# Antibody mutations against an ASCH domain-containing protein

The target is an ASCH domain-containing protein from Cytophagales: MATNKNRVKKYIAESINLEDIYYESILSKTKTTTIRIGYVIFNDITTNLTFNSKPTIKAIIKKLDYSKTFRALDKNDAVNDGYESVDKLKNDLKKYYPDIEDDSPLTIITFLPL

The starting antibody Fv, with its heavy chain (HC) and light chain (LC) each numbered sequentially: VH: QVQLTESGPGLVAPSQSLSITCTVSGFSLDYSRIHWVRQPPGKGLEWLVVIKWDDDEFYNSALKSRLSISKDNSKSQVFLKMNSLQTDDTAMYYCARGDSMAYWGQGTTLTVSS VL: DIELTQSPATLSVTPGDSVSLSCRASQSIGDELHWYQQKSHESPRLLIKYATELISGIPSRFSGSGSGTDFTLSINSVETEDFGMYFCQQSKSEIRTFGGGTKLEIK

All structures here are computer models, and every effect on binding is predicted from them, not measured.

## HC aspartate 99 to leucine

HC Asp99, in CDR-H3, rests against target Asp103 although both are negative. Does leucine here give the target a stronger partner than the starting design?

No, the prediction is a weaker one. The variant cannot be placed reliably on the target, so its contacts do not explain why removing an apparent repulsion fails to help.

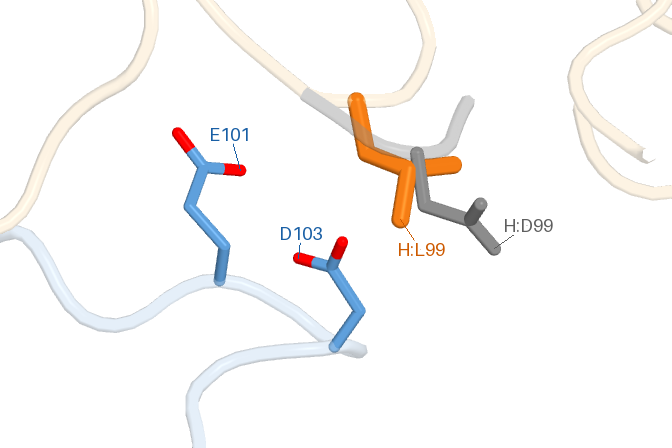
HC aspartate 99 to leucine, with the old side chain in gray, the new one in orange, and target Glu101 and Asp103 in blue. Dashes in these pictures mark polar contacts in a single prediction; some don't hold up in repeat predictions, and the text doesn't count them.

## HC glycine 26 to proline and aspartate 54 to methionine

HC Gly26, in CDR-H1, grazes target Asp99, while HC Asp54, in CDR-H2, forms a salt bridge with target Lys5. Does the variant with proline and methionine outperform the starting design?

No, it is predicted to underperform badly, and its binding position is uncertain. Proline may constrain the loop and methionine cannot form a salt bridge, but their effects are not separated here.

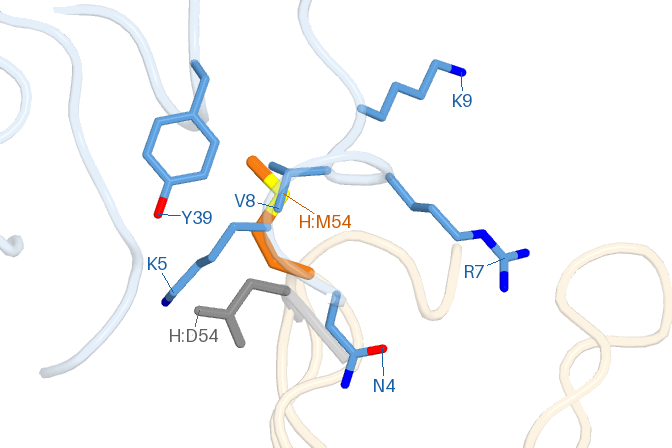
HC aspartate 54 to methionine, overlaid on the earlier pose near target Lys5, Arg7, Lys9 and Tyr39.

## HC arginine 33 to tyrosine and aspartate 56 to tyrosine

HC Arg33, in CDR-H1, lies against target Asp103 in a salt bridge, and HC Asp56, in CDR-H2, pairs with target Lys5. Does the antibody bind better with tyrosine at both positions?

No, predicted binding is far worse, and no dependable complex emerges. Losing the charge pairs is a plausible cause, though neither mutation can be singled out.

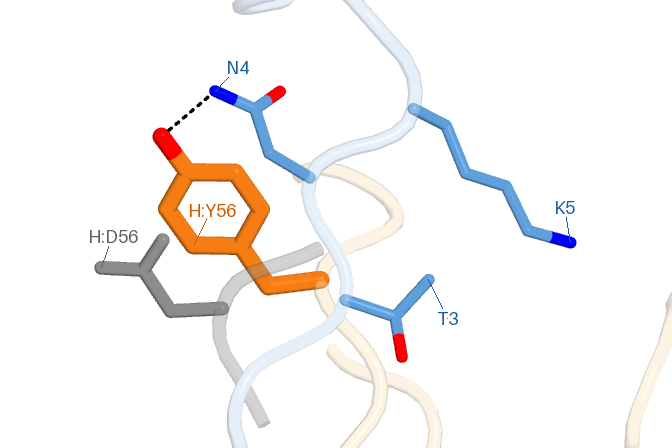
HC aspartate 56 to tyrosine, with target Thr3, Asn4 and Lys5.

## LC tyrosine 50 to threonine

LC Tyr50, in CDR-L2, presses against target Arg71 and Asp102. Can you tell whether threonine damages or benefits the interface?

Binding is expected to suffer greatly. The modelled arrangement is unreliable, but threonine is probably too small to cover the surface that an aromatic ring reaches.

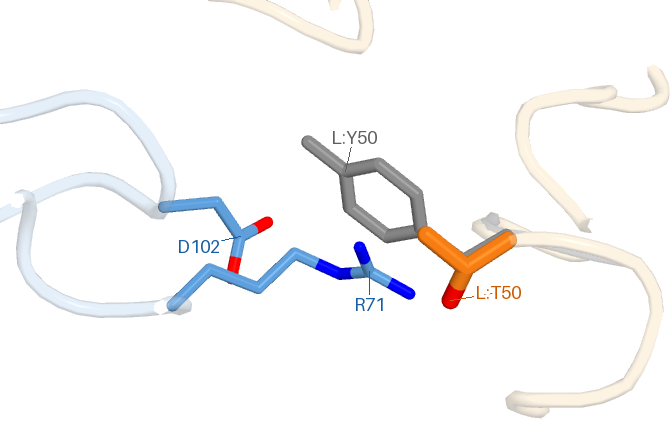
LC tyrosine 50 to threonine, overlaid on the earlier pose beside target Arg71 and Asp102.

## LC lysine 49 to arginine

The framework residue LC Lys49 makes a salt bridge with target Asp102. Would you classify arginine here as affinity-enhancing, affinity-reducing or neutral?

It is predicted to be strongly affinity-reducing, with no trustworthy placement on the target. Both residues are positive, so the site may be sensitive to the size and shape of the charged group.

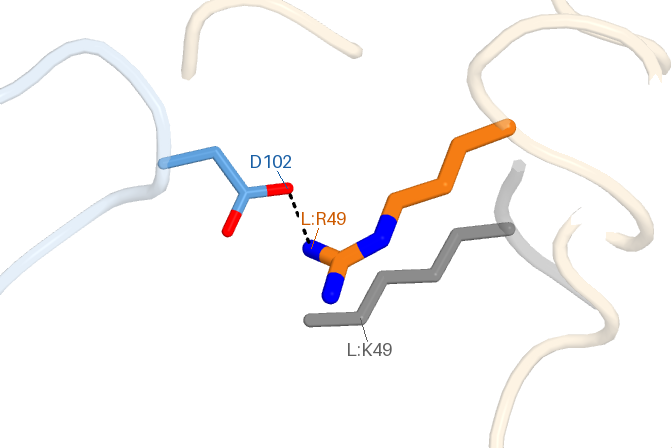
LC lysine 49 to arginine, with target Asp102.

## HC arginine 33 to histidine

HC Arg33 touches target Asp103 and complements its charge. Does histidine give the target a stronger partner than the best design so far, still the starting one?

No, a much weaker one is predicted, and its contacts are uncertain. Histidine is shorter and mostly uncharged at neutral pH, so, like tyrosine, it probably cannot maintain the salt bridge.

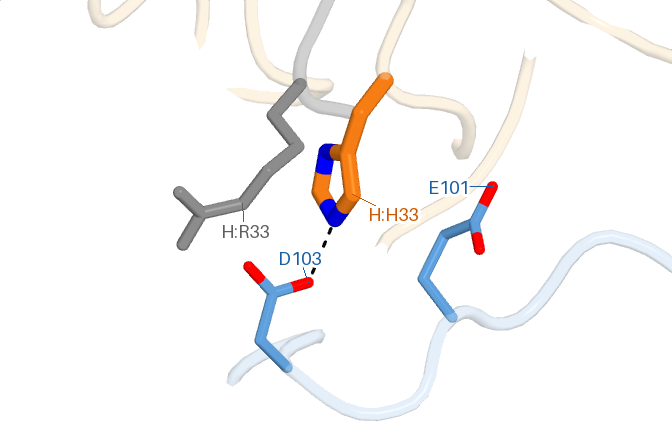
HC arginine 33 to histidine, near target Glu101 and Asp103.

## HC glycine 26 to arginine

HC Gly26 makes only glancing contact with target Asp99. Is it correct to say that the arginine variant outperforms the best design so far?

No, its computed performance is on par, and the mutation is not kept. Arginine also just brushes target Asp99, while HC Ser28 gains a backbone hydrogen bond to that residue. The new charge seems too peripheral to matter.

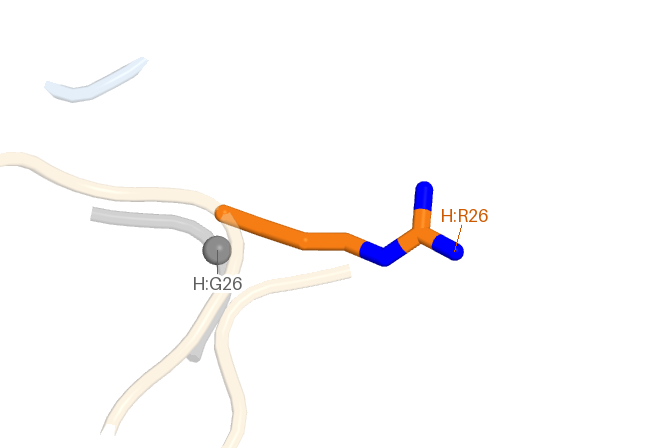
HC glycine 26 to arginine, with no target residue close enough to draw.

## HC arginine 33 to lysine and glutamate 57 to lysine

HC Arg33 forms its salt bridge with target Asp103, whereas HC Glu57, in CDR-H2, has no lasting target contact. Does the antibody bind better with lysine at both positions?

Yes, predicted binding is better, and both mutations are carried forward. HC Lys33 keeps the salt bridge with less packing, and HC Lys57 has no steady partner on the target. LC Glu53 gains a salt bridge with target Arg71, while HC Trp53 stops touching target Asp103 and HC Asp56 loses its bridge to target Lys5.

Lysine may fit position 33 better, or the charge reversal at 57 may suit the target's acidic loop. Neither mutation can take the credit alone.

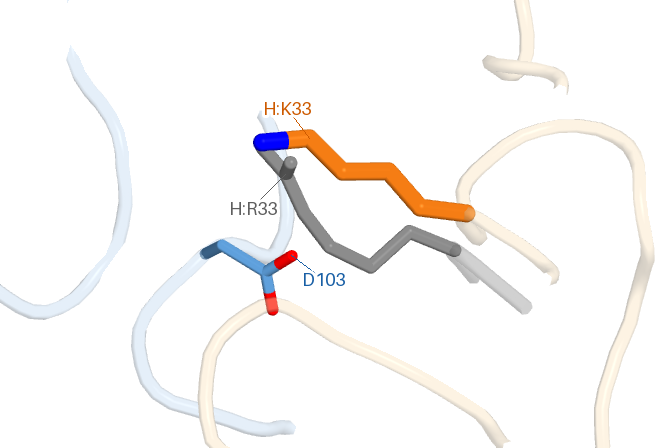
HC arginine 33 to lysine, with target Asp103.

## HC aspartate 30 to glycine and tyrosine 31 to phenylalanine

In CDR-H1, HC Asp30 now touches target Lys9 and Tyr11, hydrogen bonding to the latter. HC Tyr31 sits against target Ile37 and Pro105 and hydrogen bonds to target Asp99. Do glycine and phenylalanine harm or help this interface?

They are predicted to harm it severely, leaving no credible bound arrangement. Both remove hydrogen-bonding groups, and glycine may loosen the loop, so either could be responsible.

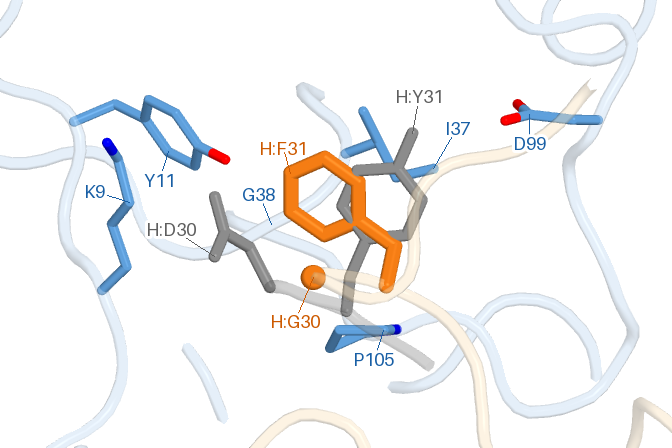
HC aspartate 30 to glycine and tyrosine 31 to phenylalanine, with target Lys9, Tyr11, Ile37, Asp99 and Pro105.

## HC tyrosine 31 to phenylalanine

HC Tyr31 combines packing against target Ile37 and Pro105 with a hydrogen bond to target Asp99. Is phenylalanine alone affinity-enhancing, affinity-reducing or neutral relative to the best design so far?

It is computed to be strongly affinity-reducing. The ring now meets target Tyr11, Ile37 and Gly38, giving up Pro105 and Asp99, while HC Asp30 gains a salt bridge with target Lys9. The tyrosine hydroxyl probably anchors the ring, and its loss could be enough to explain the preceding variant.

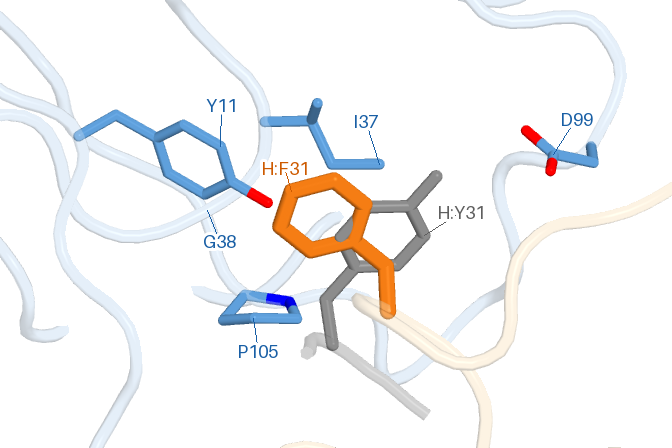
HC tyrosine 31 to phenylalanine, among target Tyr11, Ile37, Gly38, Asp99 and Pro105.

## HC aspartate 99 to tyrosine

HC Asp99 lies against the like-charged target Asp103 and now makes a backbone hydrogen bond to it. Does tyrosine give the target a stronger partner than the best design so far?

No, the prediction is a far weaker one. Tyrosine still touches target Asp103, but the backbone bond moves to target Glu101. Despite gains at HC Ser28, HC Trp53 and LC Tyr50, HC Phe27 leaves target Asp99, and HC Asp30 loses its packing with target Lys9 and hydrogen bond to Tyr11. The bulky ring may shift the antibody and unsettle CDR-H1.

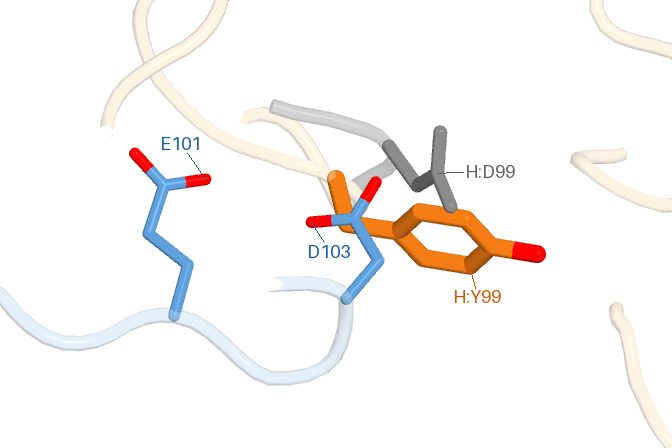
HC aspartate 99 to tyrosine, beside target Glu101 and Asp103.

## HC tyrosine 103 to arginine

HC Tyr103, in CDR-H3, makes no consistent contact with the target. Does the arginine variant outperform the best design so far?

Yes, it is predicted to do so, and the mutation is kept. Arginine makes no consistent contact either, so contacts do not explain the gain. Longer-range attraction to the acidic loop is one possibility.

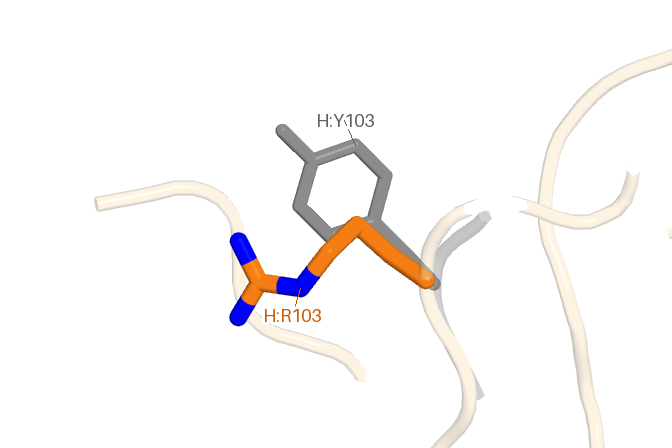
HC tyrosine 103 to arginine, with no target residue near enough to show.

## HC arginine 97 to leucine

HC Arg97, in CDR-H3, lies along target Glu101 in a salt bridge and hydrogen bonds to the backbone of target Asp99. Does the updated design bind better with leucine here?

No, modelled binding is far worse, and the complex is poorly defined. Leucine offers neither a charge nor a side-chain hydrogen bond donor, which likely accounts for the loss.

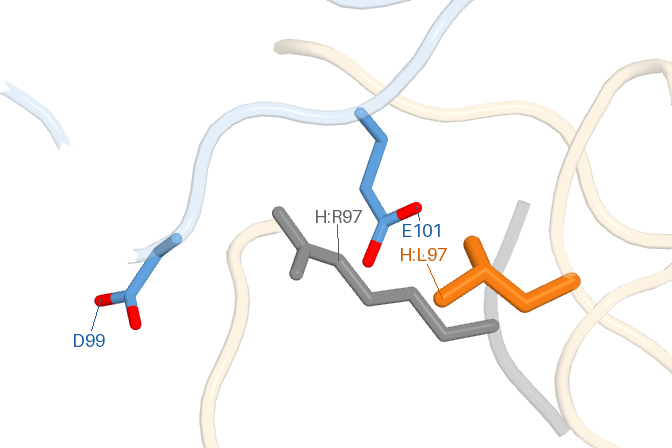
HC arginine 97 to leucine, with target Asp99 and Glu101.

## HC aspartate 99 to asparagine

HC Asp99 retains its packing and backbone hydrogen bond with target Asp103, despite their like charges. Does asparagine benefit or damage the interface of the best design so far?

Binding is expected to suffer. Asparagine touches target Asp103 without the repulsion, but the backbone bond disappears. HC Trp53 regains contact with target Asp103, while HC Tyr31 loses packing against target Asp99. Since leucine and tyrosine also fare worse, aspartate may support a favorable loop shape.

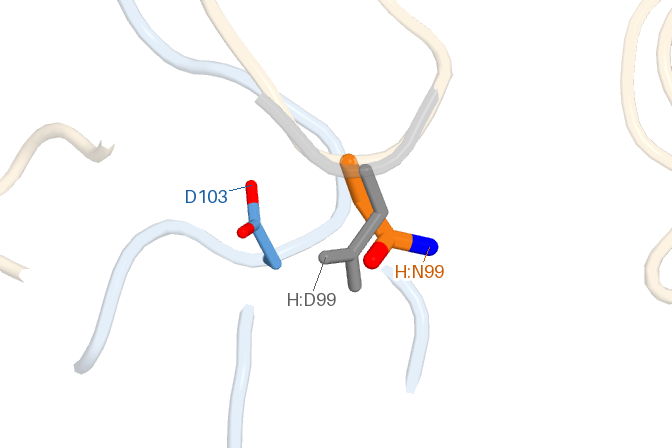
HC aspartate 99 to asparagine, next to target Asp103.

## HC tryptophan 53 to arginine

HC Trp53, in CDR-H2, rests on target Tyr39 and Pro105 and hydrogen bonds to Tyr39. Compared with the best design so far, is the arginine variant affinity-enhancing, affinity-reducing or neutral?

It is predicted to be sharply affinity-reducing. Arginine keeps target Pro105 and binds target Asp103 through a salt bridge and a hydrogen bond to its backbone, but abandons Tyr39. HC Tyr31 also shifts from target Asp99 toward Tyr11 and Gly38. The new charge pair apparently cannot make up for the disturbed aromatic contacts.

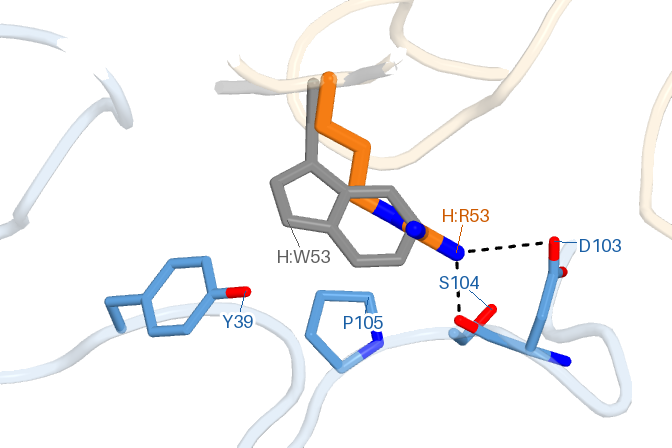
HC tryptophan 53 to arginine, with target Tyr39, Asp103, Ser104 and Pro105.

## LC tyrosine 50 to tryptophan

LC Tyr50 still lies against target Arg71 and Asp102. Does tryptophan give the target a stronger partner than the best design so far?

Yes, a stronger one is predicted, and the mutation is kept. Tryptophan preserves the packing and adds a hydrogen bond to target Asp102, while HC Lys33 gains packing against target Asp103. LC Glu53 loses both its salt bridge with target Arg71 and its unfavorable closeness to Asp102. Together with the threonine result, this suggests that the site suits a broad aromatic ring.

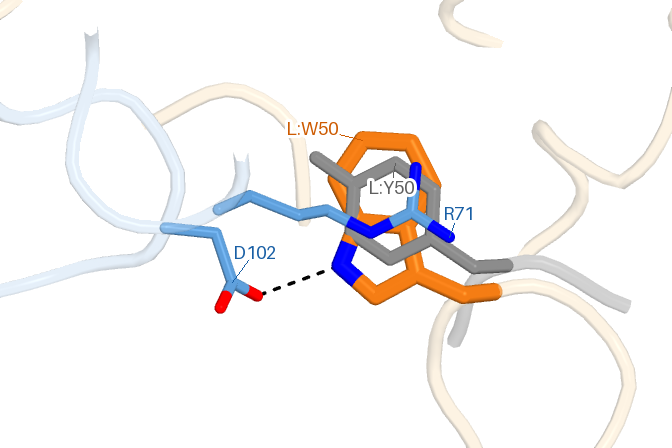
LC tyrosine 50 to tryptophan, beside target Arg71 and Asp102.

## The resulting design and what this target wants

The best design overall carries HC arginine 33 to lysine, HC glutamate 57 to lysine, HC tyrosine 103 to arginine and LC tyrosine 50 to tryptophan. It is predicted to bind far better than the starting design, and its interface is modelled with confidence.

Its sequence: VH: QVQLTESGPGLVAPSQSLSITCTVSGFSLDYSKIHWVRQPPGKGLEWLVVIKWDDDKFYNSALKSRLSISKDNSKSQVFLKMNSLQTDDTAMYYCARGDSMARWGQGTTLTVSS VL: DIELTQSPATLSVTPGDSVSLSCRASQSIGDELHWYQQKSHESPRLLIKWATELISGIPSRFSGSGSGTDFTLSINSVETEDFGMYFCQQSKSEIRTFGGGTKLEIK

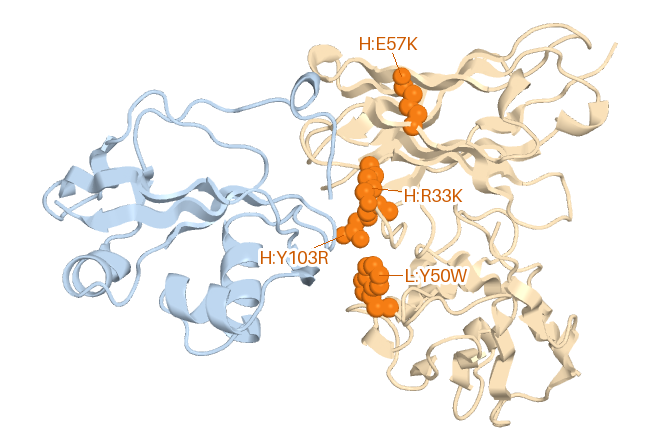
The whole final complex, with the target in pale blue, the antibody in pale orange and the mutated side chains as orange spheres.

The predictions favor positive side chains facing the target's acidic loop: HC Arg97 at Glu101, LC Lys49 at Asp102 and HC Lys33 at Asp103. Added positive charge at HC 103, and possibly HC 57, appears helpful without steady contact.

They also favor aromatic residues that both pack and hydrogen bond. HC Tyr31 spans target Ile37, Asp99 and Pro105, HC Trp53 covers target Tyr39, Asp103 and Pro105, and LC Trp50 meets target Arg71 and Asp102. Acidic residues face the target's basic ones, with HC Asp54 to Asp56 at target Arg7 and LC Asp31 at target Arg71, though none is tested alone.

The predictions argue against neutralizing the positive residues that grip the loop, enlarging LC Lys49 to arginine, removing the hydroxyl of HC Tyr31, or giving up the rings at HC 53 and LC 50. They also favor keeping HC Asp99, which does better than every replacement tried despite the like charge beside it.